# Antibody Fv design against an Mth938-like domain-containing protein

Target, from unclassified Gammaproteobacteria: MELTLQSIKSALFIKNYEDHSLYIGDKIYSGNILITNVVEKWNYNDKDSLDISHFKGVVSYEPEIIIYGTGMNLNIPESNIIYDIQKQGIGFEFMITESACKTFNLLVSENRKVAAVLVL

Starting Fv, numbered sequentially along each chain: VH: EVKLHQSGAELVNPGASVKISCKAPGYTFRNGAVEWVKQRPGHGLEWIGEIFQANGQTNYNEKFKDKATFTADTSSNTAYMQLSSLTSDDSAVYYCAKIYDKYWGQGTTVTVSS VL: DIELTQSPSSMYASLGERVTITCKASQDIKENLNWFQQKPGKSPKTLIYHADLLRDGVPSRFSGSGSGQDYSLIISSLEFEDMGIYYCLQHKSISGTFGGGTKLELK

Co-folded model of the target and the binder:
């Protein structure tokens, strides 16, 4: 049923992002998050070096594309991370988190299999 | 379930060239890398290199950069490896793989006659 | 290049036994490690990727662990079909490196 598909998409829809908090469904998230078909804590401290191990949760989901939200300021990930993800056939884009939220919502609305890792 | 299909065995003279094909399902083929692996009898596995089929970008193991050449044809969902200036050390089974997608080819045996 | 040292090079084990195979890297490879099984006359089969992620269709008795330079493949209860040669592969560098292999045989 089409209503059922819209309900699934709306369960992952990012309603708002403000004051380091993310509003999805009826829940508010603080701290870095990972979104696949569920929303969970992303085990990455943005004071540490980012590496491929931090992407295991989104890689194992086998999305078409991973959206990395880098927080309030753009942070360019090391090229080996982008390379490792892309060689697995997964798209990878990075941007500030505000833009990542909008991009994630758009891709979900287009029925794309998308995952996100967001620094809040 | 879905496997990569490689071209058949080759028996060739020293100094010749051989071209091995590797065909994948179309949707799986477009993104990511096809990787090539060598296995000589009684030896382990050696990574030769890779090609990103969507844009033709290649990376080679330094040991093989003057031996192997990768190409891809996205319209036929086929990757190729050409081996040149063959010697007896090139006699081996060669595999193509999309390692992270669990797809490995069945292997192509190349035998360089003495 | 990053060197991988597999241990043991060969081993014997009994059905039902817990088997551990190790792969040691010459430098920190940030869990960029894959495990493969190769049965005689067959192409390799991917078991584990990213050190501990189990590939679809691989029996749950297989698992991977490790970080930094030290990695392990574990078979919780050995079955007859698990005989073969096991290889690790790192891709921390673009030029991947295989370990030397571990031949697993039944007693």
């Amino acid at each position: 049923m089409e209503l059922t598909l819209q309900s699934i998409k709306s369960a992952l829809f990012i309603k708002n992002y403000e004051d380091h908090s993310l509003y999805i469904g009826d829940k508010i998230y603080s701290g870095n998050i990972l979104i696949t078909n569920v929303v969970e804590k992303w085990n990455y401290n943005d004071k540490d070096s980012l590496d491929i191990s931090h992407f295991k949760g989104v890689v194992s989901y086998e999305p078409e594309i991973i959206i990395y939200g880098t927080g309030m300021n753009l942070n360019i990930p090391e090229s080996n991370i982008i390379y490792d993800i892309q060689k697995q056939g997964i798209g990878f884009e990075f941007m500030i988190t505000e833009s990542a939220c909008k991009t994630f919502n758009l891709l979900v609305s287009e029925n794309r299999k998308v995952a996100a890792v967001l620094v809040l | 379930e879905v496997k990569l299909h490689q071209s058949g065995a080759e028996l060739v003279n020293p100094g010749a060239s051989v071209k091995i094909s590797c065909k994948a399902p179309g949707y799986t083929f477009r993104n990511g890398a096809v990787e090539w692996v060598k296995q000589r009898p009684g030896h382990g596995l050696e990574w030769i290199g890779e090609i990103f089929q969507a844009n033709g970008q290649t990376n080679y193991n330094e040991k093989f950069k003057d031996k192997a050449t990768f190409t891809a044809d996205t319209s036929s969902n086929t990757a190729y490896m050409q081996l040149s200036s063959l010697t007896s050390d090139d006699s081996a089974v060669y595999y193509c793989a999309k390692i992270y997608d669990k797809y490995w080819g069945q292997g192509t045996t190349v035998t360089v006659s003495s | 290049d990053i060197e991988l040292t597999q241990s043991p090079s060969s081993m014997y084990a009994s059905l039902g036994e817990r088997v551990t195979i190790t792969c040691k890297a010459s430098q920190d490879i940030k869990e960029n490690l894959n495990w493969f099984q190769q049965k005689p006359g067959k192409s390799p089969k991917t078991l584990i990727y990213h050190a501990d992620l189990l590939r679809d269709g691989v029996p749950s008795r297989f698992s991977g662990s490790g970080s930094g330079q030290d990695y392990s493949l574990i078979i919780s209860s050995l079955e007859f079909e698990d005989m073969g040669i096991y290889y690790c592969l790192q891709h921390k560098s673009i030029s991947g490196t295989f370990g030397g292999g571990t031949k697993l045989e039944l007693k």

All structures and changes in binding described here are computational predictions, unconfirmed by measurement.

## Round 1

With F to R at heavy-chain position 52 and K to A at light-chain position 30, predicted association deteriorates sharply relative to the starting design, which remains the template (the best design so far). In the template, heavy-chain F52 rests against target Y83 and K87, and light-chain K30 against target D51. The variant has no reliable pose, but arginine near target K87 may be repelled, and alanine removes a positive charge beside an acid.

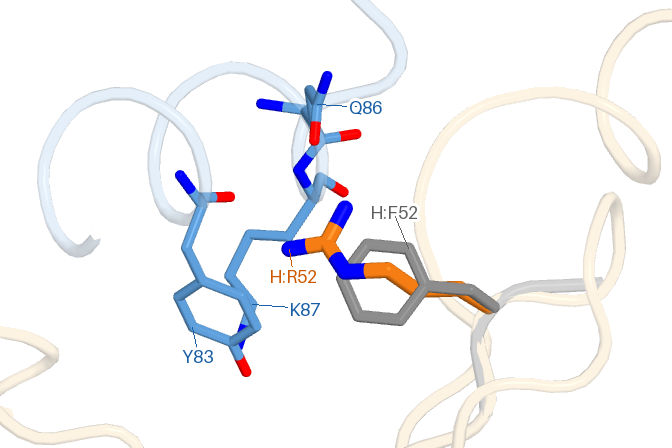
Heavy-chain F to R at position 52, laid onto the template's pose near target Y83, Q86 and K87, with the old side chain gray, the new one orange and target residues blue. These views use one predicted model apiece and draw its polar contacts as dashes; the description keeps to bonds found in a majority of the models.

## Round 2

As a result of heavy-chain F to L at position 52 and Y to R at position 100, predicted affinity decreases greatly, and the template stays. Y100, in CDR-H3, originally lies against target K87 and Q88. The variant cannot be placed confidently; a positive charge approaching target K87 is a plausible cause, although the leucine may contribute.

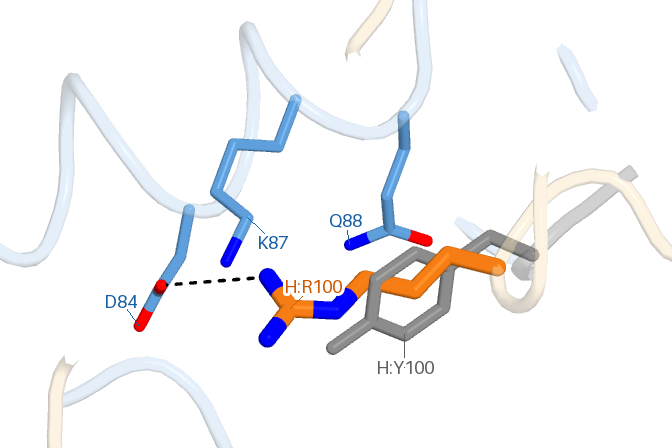
Heavy-chain Y to R at position 100, with target D84, K87 and Q88.

## Round 3

The binder bearing E to W at heavy-chain position 35 and K to H at light-chain position 30 is expected to bind far worse than the template and is dropped. Heavy-chain E35 forms a salt bridge with target K87, which bulky, neutral tryptophan cannot do. Histidine may also complement target D51 less well than lysine, but no dependable pose supports either explanation.

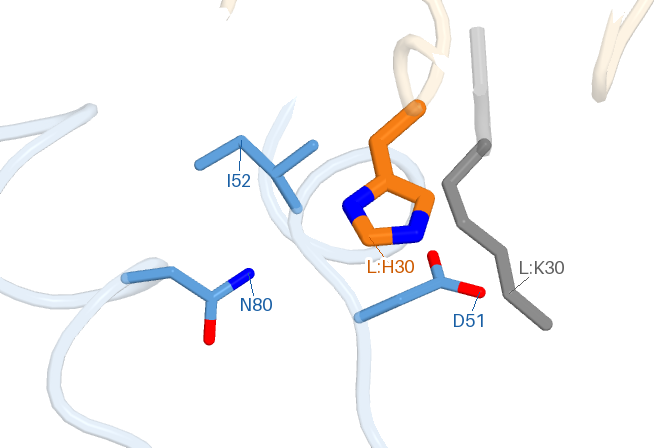
Light-chain K to H at position 30, with target D51, I52 and N80.

## Round 4

With heavy-chain N to T at position 31 and G to V at position 32, modelled association weakens greatly, leaving the template unchanged. In CDR-H1, N31 meets target G89, while G32 grazes target Q86 through G89. The variant's pose is uncertain, but the branched side chains might disturb the neighbouring backbone hydrogen bond between heavy-chain A33 and target K87.

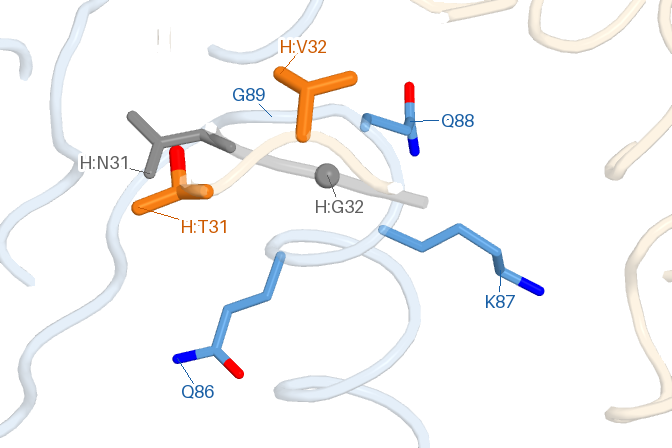
Heavy-chain N to T at position 31 and G to V at position 32, with target Q86, K87, Q88 and G89.

## Round 5

After Y to F at both heavy-chain position 100 and light-chain position 49, predicted affinity decreases, and neither substitution is kept. Heavy-chain Y100 contacts target K87 and Q88, while light-chain Y49, a framework residue, skims target V59, S60, E62 and Q88. Both substitutions remove a hydroxyl, which may matter in these largely polar surroundings, though the variant gives no trustworthy pose.

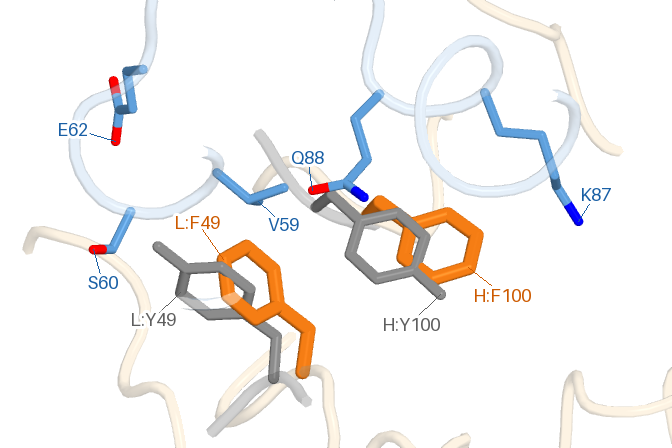
Y to F at heavy-chain position 100 and light-chain position 49, with target V59, S60, E62, K87 and Q88.

## Round 6

The binder bearing S to G at light-chain position 93 is predicted to bind better and becomes the template. The serine has no stable target contact, whereas the glycine backbone hydrogen-bonds to target D84 and K87. Light-chain H91 also gains a backbone hydrogen bond to target K87, which loses its salt bridges with heavy-chain E35 and E50. Glycine's flexibility probably lets CDR-L3 turn its backbone toward the target helix.

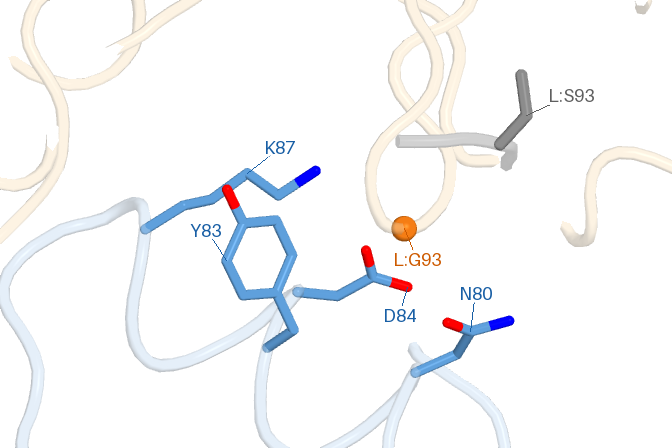
Light-chain S to G at position 93, with the old binder laid onto the new pose near target N80, Y83, D84 and K87.

## Round 7

With F to I at heavy-chain position 52 and D to H at light-chain position 52, computed association roughly holds, and the template is retained. Heavy-chain F52 spans target Y83, Q86 and K87, while isoleucine reaches only Y83. The light-chain histidine replaces a salt bridge to target K56 with a hydrogen bond, and light-chain H50 trades its backbone hydrogen bond to that lysine for packing. Neither the ring nor the salt bridge appears indispensable in this combination.

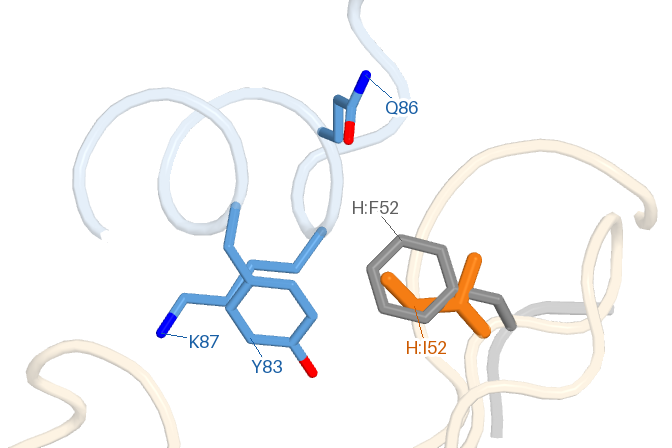
Heavy-chain F to I at position 52, with target Y83, Q86 and K87.

## Round 8

As a result of K to W at light-chain position 92, expected affinity falls steeply, and the template stands. The lysine only brushes target D84 and K87, whereas tryptophan presses against target I52 and N80. The added packing does not explain the loss; the large ring may hinder the neighbouring CDR-L3 backbone from seating well.

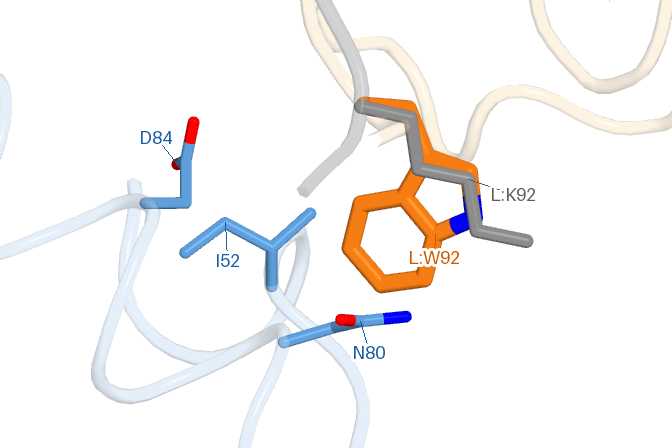
Light-chain K to W at position 92, with target I52, N80 and D84.

## Round 9

The binder bearing heavy-chain F to K at position 52 and N to Q at position 59 is predicted to bind far worse than the template and is discarded. F52 covers target Y83, Q86 and K87, while N59 lies at the edge of target Y83. No convincing pose emerges. As in round 1, a positive charge near target K87 is suspect, but the second substitution prevents attribution.

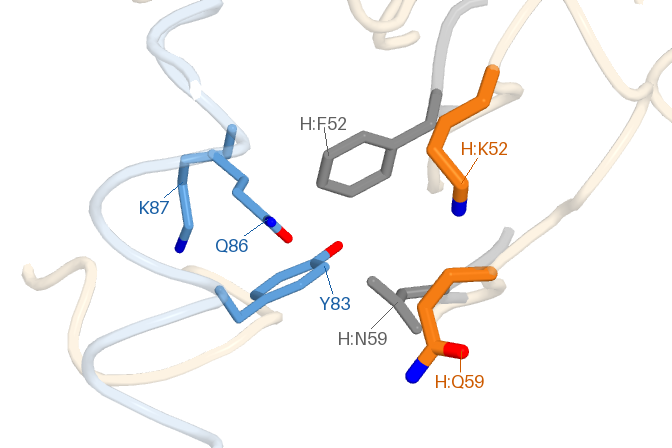
Heavy-chain F to K at position 52 and N to Q at position 59, laid onto the template's pose near target Y83, Q86 and K87.

## Round 10

With I to N at heavy-chain position 99 and N to V at light-chain position 32, predicted association improves, and both enter the template. Heavy-chain N99 lies against target Q88, where isoleucine had no persistent contact. Light-chain V32 turns a marginal contact with target I52 into hydrophobic packing. Each substitution plausibly matches its neighbour's polarity.

Elsewhere, heavy-chain E50 regains its salt bridge to target K87, and heavy-chain Y100 hydrogen-bonds to target D84. Light-chain H50 loses its packing on target Q88, light-chain R55 its salt bridge to target E62, and light-chain H91 its backbone bond to target K87.

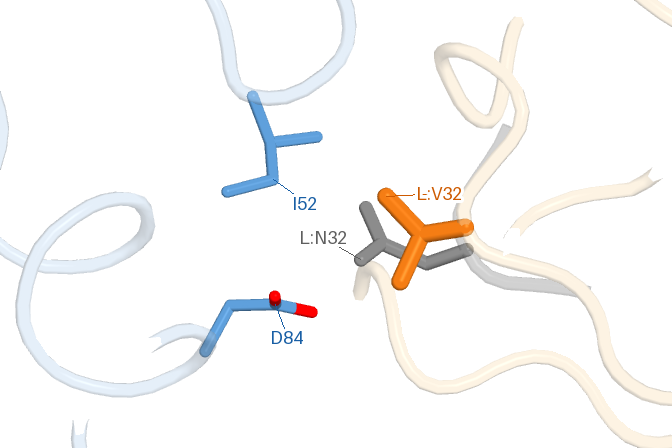
Light-chain N to V at position 32, with target I52 and D84.

## Round 11

Following N to D at heavy-chain position 99 and L to Q at light-chain position 53, computed affinity drops sharply, so the template is unchanged. These residues originally contact target Q88 and S60, respectively. The variant's placement is unresolved, but partly burying an aspartate could be costly, as could losing leucine's nonpolar surface.

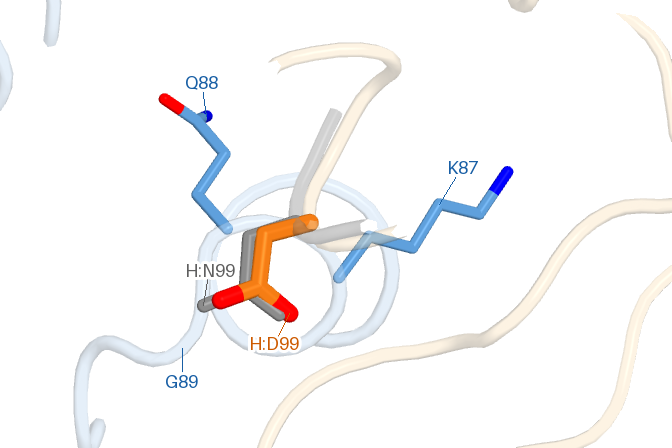
Heavy-chain N to D at position 99, with target K87, Q88 and G89.

## Round 12

The binder bearing Y to N at heavy-chain position 100 and I to P at light-chain position 94 is expected to bind better and replaces the template. Asparagine keeps the contact with target Q88 but gives up tyrosine's packing and hydrogen bond with target D84. Neither residue at light-chain position 94 touches the target consistently.

Heavy-chain E35 recovers its salt bridge to target K87, and heavy-chain E50 hydrogen-bonds to and packs against target Y83. The benefit may therefore be indirect, through a smaller CDR-H3 side chain or a stiffer CDR-L3.

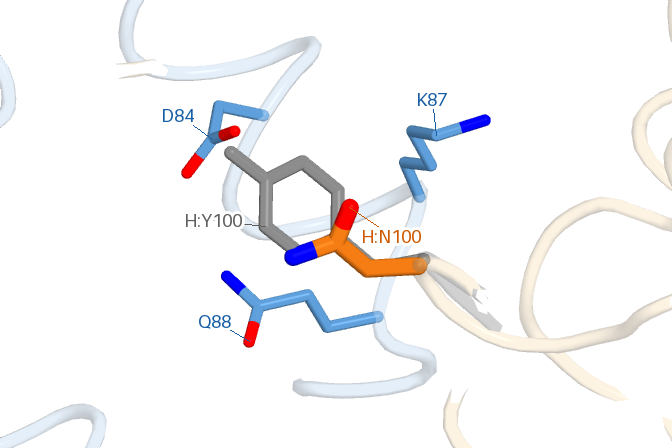
Heavy-chain Y to N at position 100, with target D84, K87 and Q88.

## Round 13

With light-chain H to S at position 91 and K to L at position 92, modelled association improves, and the pair is carried forward. Histidine merely packs against target K87, whereas the smaller serine hydrogen-bonds to it through both backbone and side chain. Position 92 stays peripheral, shifting from target N80 toward I52 and D84.

Light-chain K30 gains contact with target D51, and light-chain H50 packs against target K56 and switches a hydrogen bond from target D84 to Q88. Heavy-chain E35 and E50 lose their salt bridges to target K87, suggesting that well-placed neutral partners can satisfy this lysine.

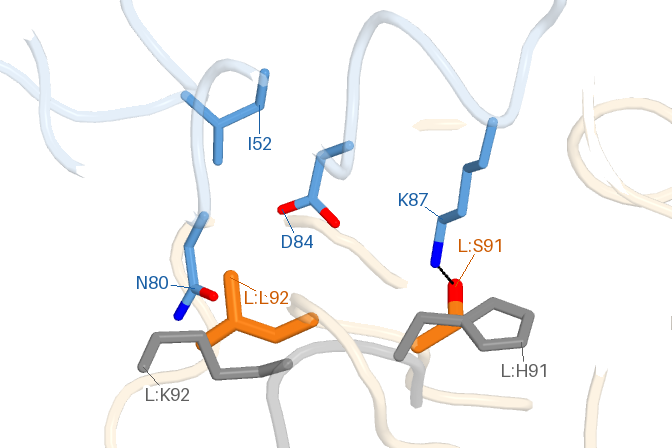
Light-chain H to S at position 91 and K to L at position 92, with target I52, N80, D84 and K87.

## Round 14

As a result of heavy-chain E to F at position 50 and K to Q at position 102, predicted affinity decreases, and the template is kept. Phenylalanine lies against target K87, abandoning glutamate's hydrogen bond to target Y83, while glutamine forfeits lysine's salt bridge to target E62. Hydrogen bonds from heavy-chain N99 to the target Q88 backbone and from light-chain S91 to target K87 also disappear. New packing between heavy-chain Q57 and target Y83 apparently cannot offset these polar losses.

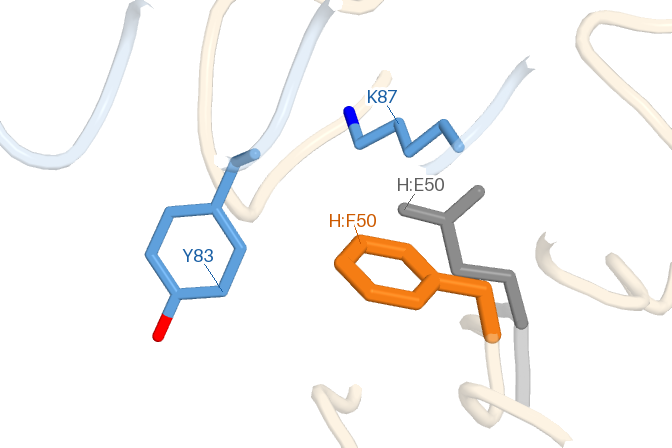
Heavy-chain E to F at position 50, with target Y83 and K87.

## Final design and target preferences

The best design is the round 13 variant, which has a confidently modelled interface and is predicted to bind far better than the start: VH: EVKLHQSGAELVNPGASVKISCKAPGYTFRNGAVEWVKQRPGHGLEWIGEIFQANGQTNYNEKFKDKATFTADTSSNTAYMQLSSLTSDDSAVYYCAKNNDKYWGQGTTVTVSS VL: DIELTQSPSSMYASLGERVTITCKASQDIKEVLNWFQQKPGKSPKTLIYHADLLRDGVPSRFSGSGSGQDYSLIISSLEFEDMGIYYCLQSLGPSGTFGGGTKLELK

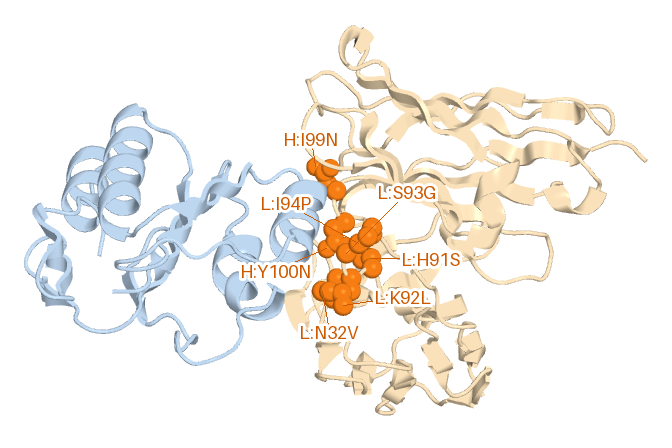
The final complex, with the target pale blue, the binder pale orange and side chains that differ from the start as orange spheres.

The predictions favor close polar contacts along the target helix carrying Y83, D84, K87 and Q88. Target K87 pairs with the heavy-chain A33 backbone and a small hydrogen-bonding residue, light-chain S91. Glycine at light-chain position 93, the only improvement isolated by a single substitution, offers its backbone to target D84. Target Q88 suits neutral polar partners: heavy-chain N99 and N100 and light-chain H50. Target Y83 takes hydrogen bonds from heavy-chain E50 and N59, and nonpolar packing from heavy-chain F52 and light-chain P94.

Around this core, the models favor complementary charges: light-chain E31 and D52 at target K56, light-chain K30 at target D51, and heavy-chain K102 at target E62.

They disfavor tryptophan at light-chain position 92. On the weaker evidence of paired substitutions, they also argue against positive charges at heavy-chain positions 52 and 100, branched residues at heavy-chain positions 31 and 32, aromatic rings at heavy-chain positions 35 and 50, and aspartate at heavy-chain position 99.